# A nanobody at the surface of an MmcQ/YjbR protein

Let's begin with a tryptophan. It sits in a loop of our target, an MmcQ/YjbR family DNA-binding protein from the Rhizobium/Agrobacterium group, and offers a broad aromatic face in a site otherwise rich in charge.

Here is the target: MTDSVDTIYARLKRLSAEANLPGVEESTSYGNPALKVGGKSFVAVKNNETVVLSVSIDDKERLIEMAPDIYYQTDHYVGWPSLPLRAGEISDAELKERLIGAWRFRAPKKLAARFQG

And here is our starting nanobody: DVQLVESGGGLVQAGGSLRVSCAASGRTRDIAIMGWFRQAPGKEREFVAAIVFIGGSTYYADSVKGRFTISRDSAKNTVYLQMNSLKPEDTAVYYCAADNWFDDDYHFDEDNFDYWGQGTQVTVSS

Folding the sequences together gives this model.
């Protein structure tokens, strides 16, 4: 399967819509296509292989340990609540779950408290 | 969540120095940026200084550049604001603020910081 930045971004938009995530805006982060909530990016497409998620440091460490074929980090991301993942290795079901979590991590507290998704 | 507690405020004569501190507790591993805002009587809250946790980049409002220095003790989750050459117009309540997000088009508006301390009073007498 051949992915492109546009194809990966379309996948992120579709899964976010299927999860009914409110307040999602299309934007860029460091020049990369991104989805934002409350002006803060929660996911971006770094290249034709890699999605970067916003996650807590604790969750990042857990995900890398649990599924290193999907989740990883380079020295660049150490210490940041940002988690690279291999788009071609993650299922739609798992990616949707991660998008919900990333959205909750960045969303304004009042908006997040009302979301039941 | 993150809790922020300021300390070190007080009364100081013009030309003097004062250091205020902000200790963070709770889910502090996710903090990307911490900083200071201030609010003088009858004025809107304004940005003073910020420090990005990774890399240590610092940012200052023009009104305090060269006089104030923000720094961080990473081992203690504590941020300091060293205020030198204080002027009566620096009199304000100083609020510590934090956020778990930083990006290349970050704006230092109070609306972008999710976590706030209760504030500490700094009074500079003439």

Every structure and binding outcome we discuss is computed rather than measured. Numbering runs sequentially along each chain, without an antibody scheme.

That tryptophan is the target's Trp80, and the binder's CDR2 rests against it. CDR1 meets the target around Ile57, while CDR3 reaches Tyr30, Lys36, Lys40 and Arg106. At each step we make a replacement in the reference, our best design so far.

## 1. p.Asp114Phe

We start in CDR3 with p.Asp114Phe, where the aspartate forms a salt bridge with the target's Lys40. With it in place, the binder is predicted to bind about the same. The ring packs on target Pro108 instead, and binder Asn100 gains a hydrogen bond to target Phe105's backbone. These may offset the lost bridge. We keep aspartate.

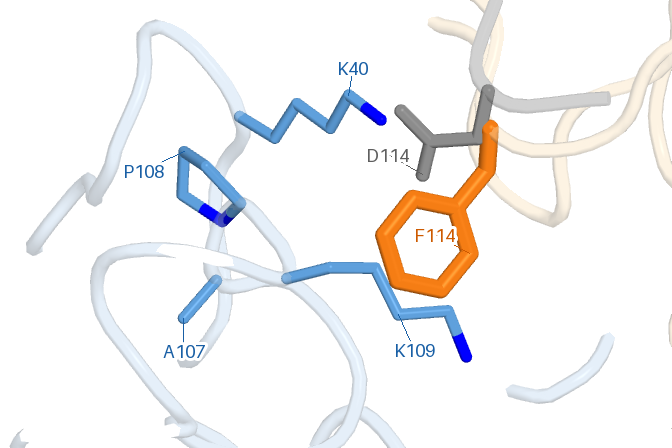
Here is p.Asp114Phe near Lys40 and Pro108, with the old side chain gray, the new one orange and target residues blue. The close-ups each come from a single predicted structure, whose polar contacts are dashed; only those that persist from model to model count as bonds in the text.

## 2. p.Asn100Phe

Asn100, in CDR3, packs on the target's Phe105 and hydrogen-bonds to its Arg106. Introduced into the reference, p.Asn100Phe loosens predicted binding. No reliable pose emerges, so we can only guess that a rigid ring, unable to hydrogen-bond, suits this spot poorly. Asparagine stays.

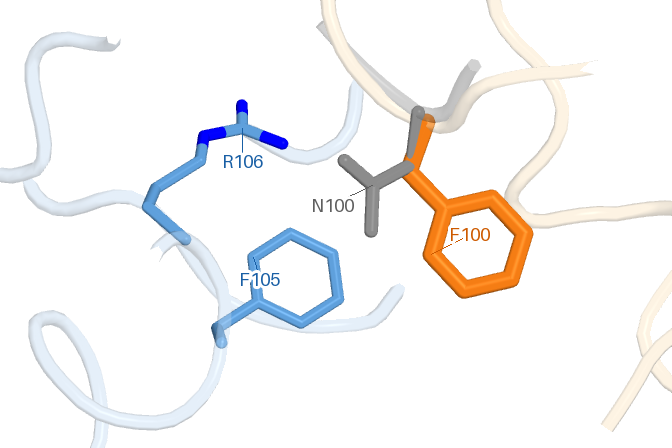
We see p.Asn100Phe beside target Phe105 and Arg106.

## 3. p.Asn112Met

Now consider p.Asn112Met in CDR3, where the backbone hydrogen-bonds to the target's Lys40. The predicted outcome is an improvement. Methionine keeps that bond and also packs on the lysine. Behind its charged tip, lysine has a hydrocarbon stem, which probably welcomes a flexible, nonpolar neighbour. This becomes the reference.

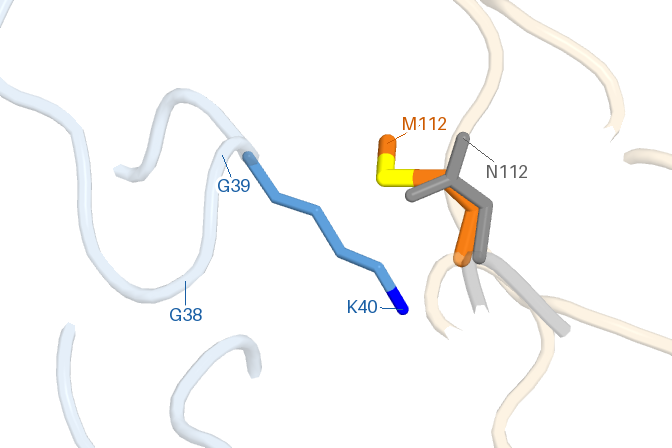
This view shows p.Asn112Met with target Gly38, Gly39 and Lys40.

## 4. p.Asn100Glu

Back at Asn100, which lies against the target's Phe105 and Arg106, we try p.Asn100Glu. It makes the binder far worse in the prediction. You might expect glutamate to pair with arginine, but there is no trustworthy pose to inspect. Perhaps it matters that glutamate's side chain cannot donate a hydrogen bond. We discard it.

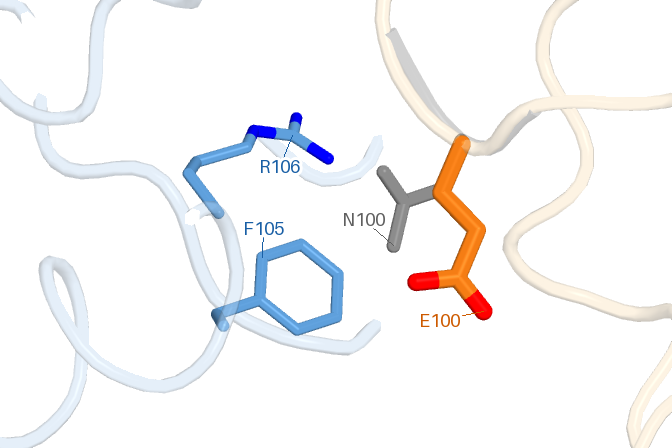
Target Phe105 and Arg106 accompany p.Asn100Glu.

## 5. p.Ile54Trp

In CDR2, Ile54 packs on the target's Gly79 and Trp80. Predicted binding after p.Ile54Trp is essentially unchanged. The larger ring keeps the Trp80 contact and trades Gly79 for His76, apparently an even exchange. We keep isoleucine.

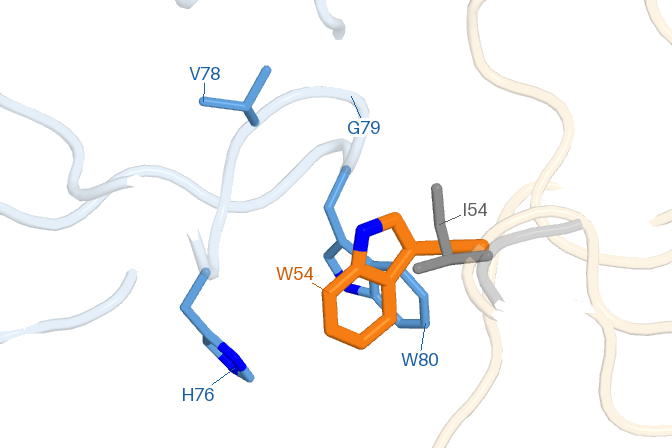
Here is p.Ile54Trp among target His76, Gly79 and Trp80.

## 6. p.Asp30Val

The binder's Asp30, in CDR1, packs on target Ser56 and Phe105 and hydrogen-bonds to the backbone of Ile57. The p.Asp30Val replacement severely compromises predicted affinity, and the complex cannot be modelled with confidence. Valine's side chain cannot make that bond, which may have anchored the loop. Aspartate stays.

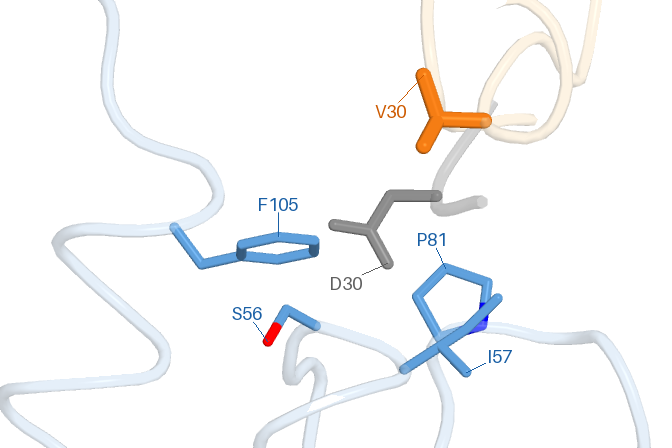
We see p.Asp30Val near target Ser56, Ile57 and Phe105.

## 7. p.Trp101Tyr

In the current reference, Trp101 of CDR3 packs on the target's Lys40 and Arg106. With p.Trp101Tyr, the binder is predicted to bind far better. Tyrosine keeps those contacts, packs on target Ser41 and hydrogen-bonds to its backbone. Binder Asp103 also gains a salt bridge with target Lys36. A smaller ring with a hydroxyl probably fits more neatly, letting the loop settle. We carry it forward.

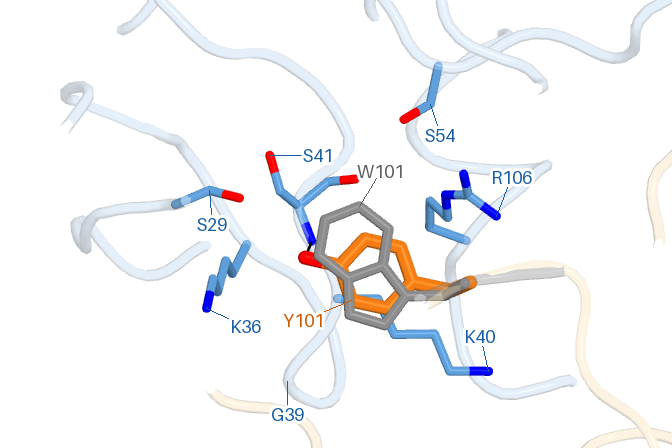
This view shows p.Trp101Tyr with target Lys36, Lys40, Ser41 and Arg106.

## 8. p.Ile54Leu

We return to Ile54, against the target's Gly79 and Trp80. Built into the reference, p.Ile54Leu roughly preserves predicted binding. Leucine touches the same residues, so the position of the branch seems to matter little. The reference stands.

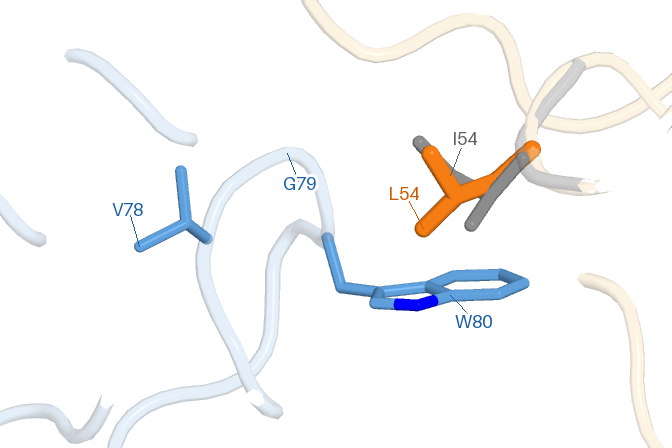
Target Gly79 and Trp80 appear beside p.Ile54Leu.

## 9. p.Ile54Val

With p.Ile54Val, we shorten the side chain resting on target Gly79 and Trp80. The computed outcome is no real change. Valine still reaches both. Taken with leucine and tryptophan, this suggests a surface that accepts hydrophobic partners of various sizes. Isoleucine remains.

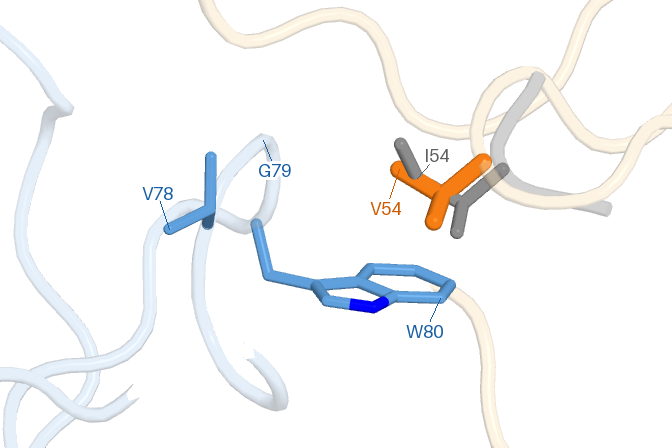
Here is p.Ile54Val next to target Gly79 and Trp80.

## 10. p.Asp104Glu

Asp104, in CDR3, packs on the target's Tyr30 and hydrogen-bonds to its backbone. Lengthening it through p.Asp104Glu makes the modelled binding worse. Glutamate keeps both interactions, but binder Asp103 loses its hydrogen bond to target Ser29. The extra carbon may nudge the loop out of register. We keep aspartate.

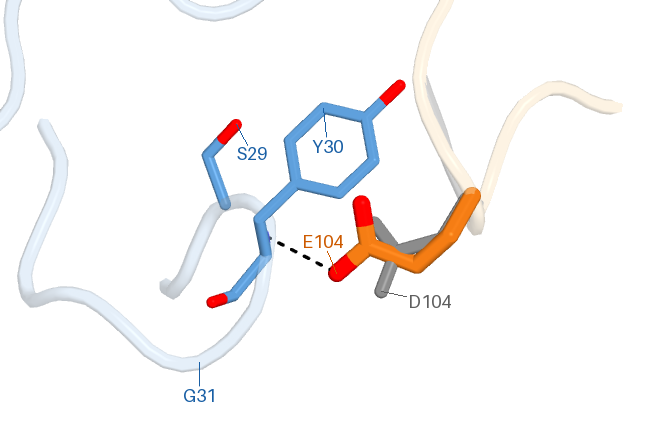
We see p.Asp104Glu along target Ser29, Tyr30 and Gly31.

## 11. p.Phe102Asn

Phe102, also in CDR3, only grazes the target's Tyr30 and Trp80. Predicted binding after p.Phe102Asn is sharply reduced. Yet asparagine packs on Trp80 and hydrogen-bonds to target Ser82 and Arg106, while binder Asn100 and Asp103 gain packing too. The contacts don't explain this result; the ring might help shape the loop. Phenylalanine stays.

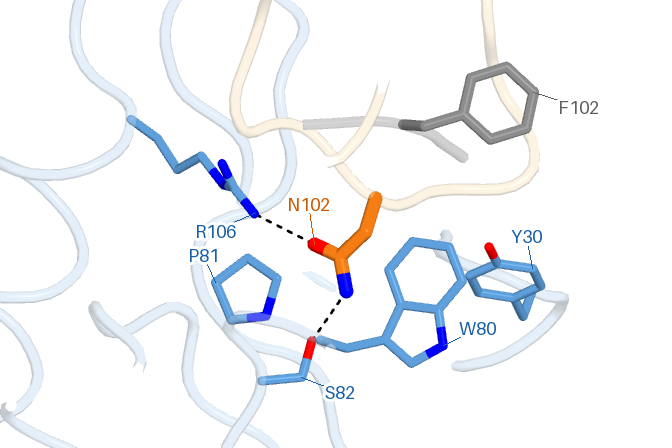
This view shows p.Phe102Asn among target Tyr30, Trp80, Ser82 and Arg106.

## 12. p.Arg29Ala

The binder's Arg29, in CDR1, packs on target Ile57 and forms salt bridges with Asp58 and Glu61. The p.Arg29Ala replacement greatly weakens predicted affinity. Alanine merely brushes target Ile57 and Gly79. Binder Arg27 picks up a bridge to Asp58, and Asn100 a hydrogen bond to target Arg106, but these apparently cannot replace a long cation facing this acidic helix. We keep arginine.

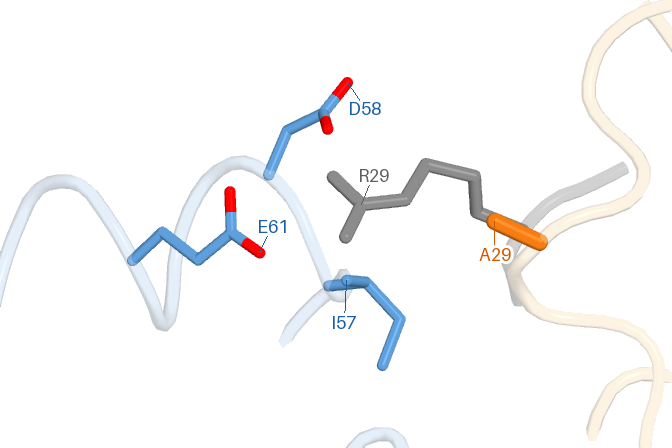
Target Ile57, Asp58 and Glu61 are drawn with p.Arg29Ala.

## 13. p.Val52Tyr

Val52, in CDR2, makes only glancing contact with the target's Trp80. With p.Val52Tyr in place, the binder is expected to bind worse. Tyrosine just skims target Tyr30 instead. Such faint contacts explain little, though the added bulk may be hard to accommodate. Valine stays.

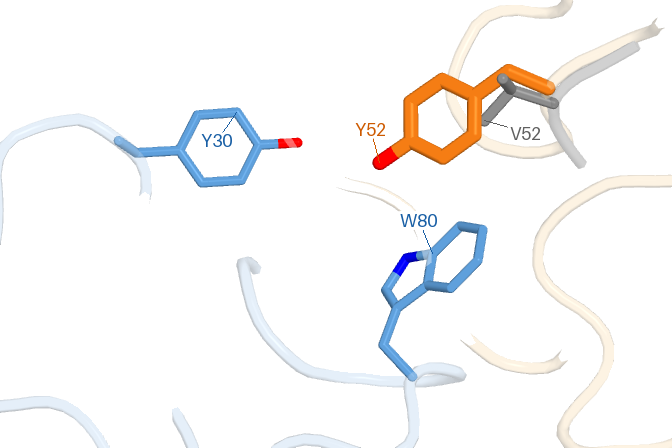
Here is p.Val52Tyr near target Tyr30 and Trp80.

## 14. p.Asp104Met

Again we take Asp104, which packs and hydrogen-bonds at the target's Tyr30. In the reference, p.Asp104Met drastically loosens predicted binding. Methionine keeps the packing but loses the backbone bond. Binder Asp103 also comes away from Tyr30, and Asp105 loses its salt bridge with target Lys36. Alongside the glutamate result, this suggests that both short reach and hydrogen bonding matter. Aspartate remains.

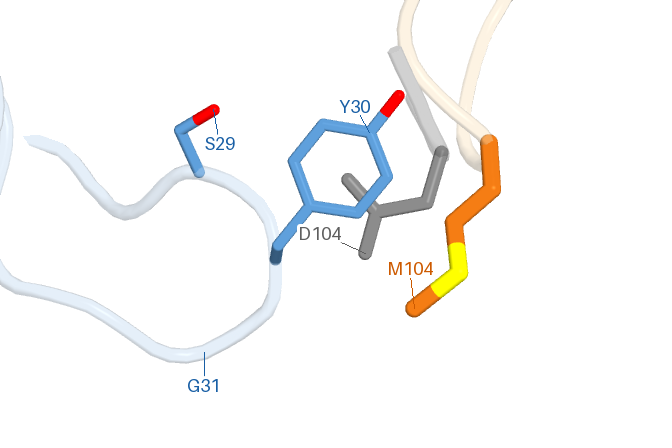
We see p.Asp104Met beside target Ser29, Tyr30 and Gly31.

## 15. p.Asn100Arg

In the present reference, Asn100 hydrogen-bonds through its backbone to the target's Arg106. We make p.Asn100Arg, and the predicted outcome is an improvement. Arginine keeps that bond, packs on target Phe105 and hydrogen-bonds to its backbone. Unlike phenylalanine and glutamate, tried in earlier references, it has a side chain that donates hydrogen bonds, which may outweigh having another positive charge nearby. We adopt it.

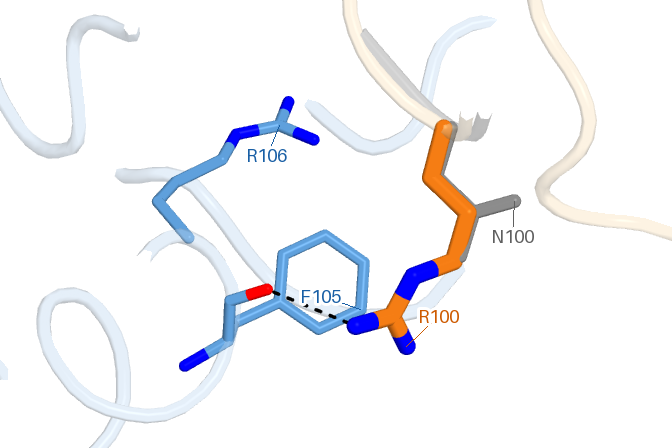
This view shows p.Asn100Arg with target Phe105 and Arg106.

## What this target wants

Our best design carries p.Arg100 in place of asparagine, tyrosine at 101 and methionine at 112, written p.Asn100Arg + p.Trp101Tyr + p.Asn112Met. It is predicted to bind far better than the start, with a confidently modelled interface.

Here is its sequence: DVQLVESGGGLVQAGGSLRVSCAASGRTRDIAIMGWFRQAPGKEREFVAAIVFIGGSTYYADSVKGRFTISRDSAKNTVYLQMNSLKPEDTAVYYCAADRYFDDDYHFDEDMFDYWGQGTQVTVSS

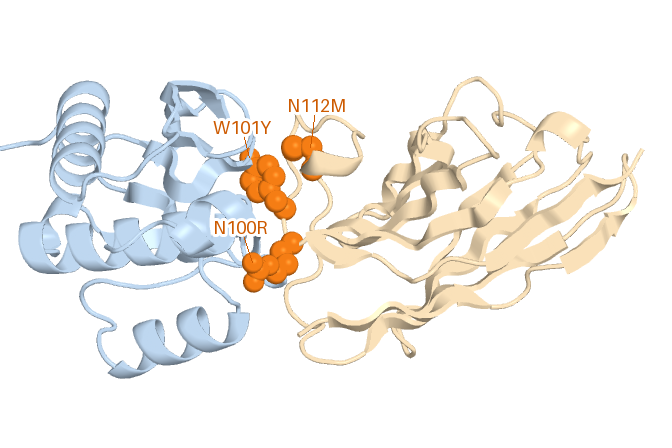
The whole final complex has the target pale blue, the binder pale orange and the changed side chains as orange spheres.

So what do the predictions favor? In CDR1, they favor arginine at 29, facing the target's Asp58 and Glu61, and aspartate at 30, bonding to its Ile57 backbone.

In CDR3, they favor a long hydrogen-bond donor at 100 for target Phe105, tyrosine at 101 for the Ser41 backbone, and methionine at 112 against Lys40. Position 102 prefers phenylalanine to asparagine, and 104 prefers a short aspartate against target Tyr30. The binder's Asp99, Asp103 and Asp105 pair with target lysines, though we have not varied them. Positions 54 and 114 tolerate the replacements we tried.

The predictions argue against phenylalanine or glutamate at 100, a bulky tyrosine at 52, longer side chains at 104, and stripping the charged side chains from 29 or 30.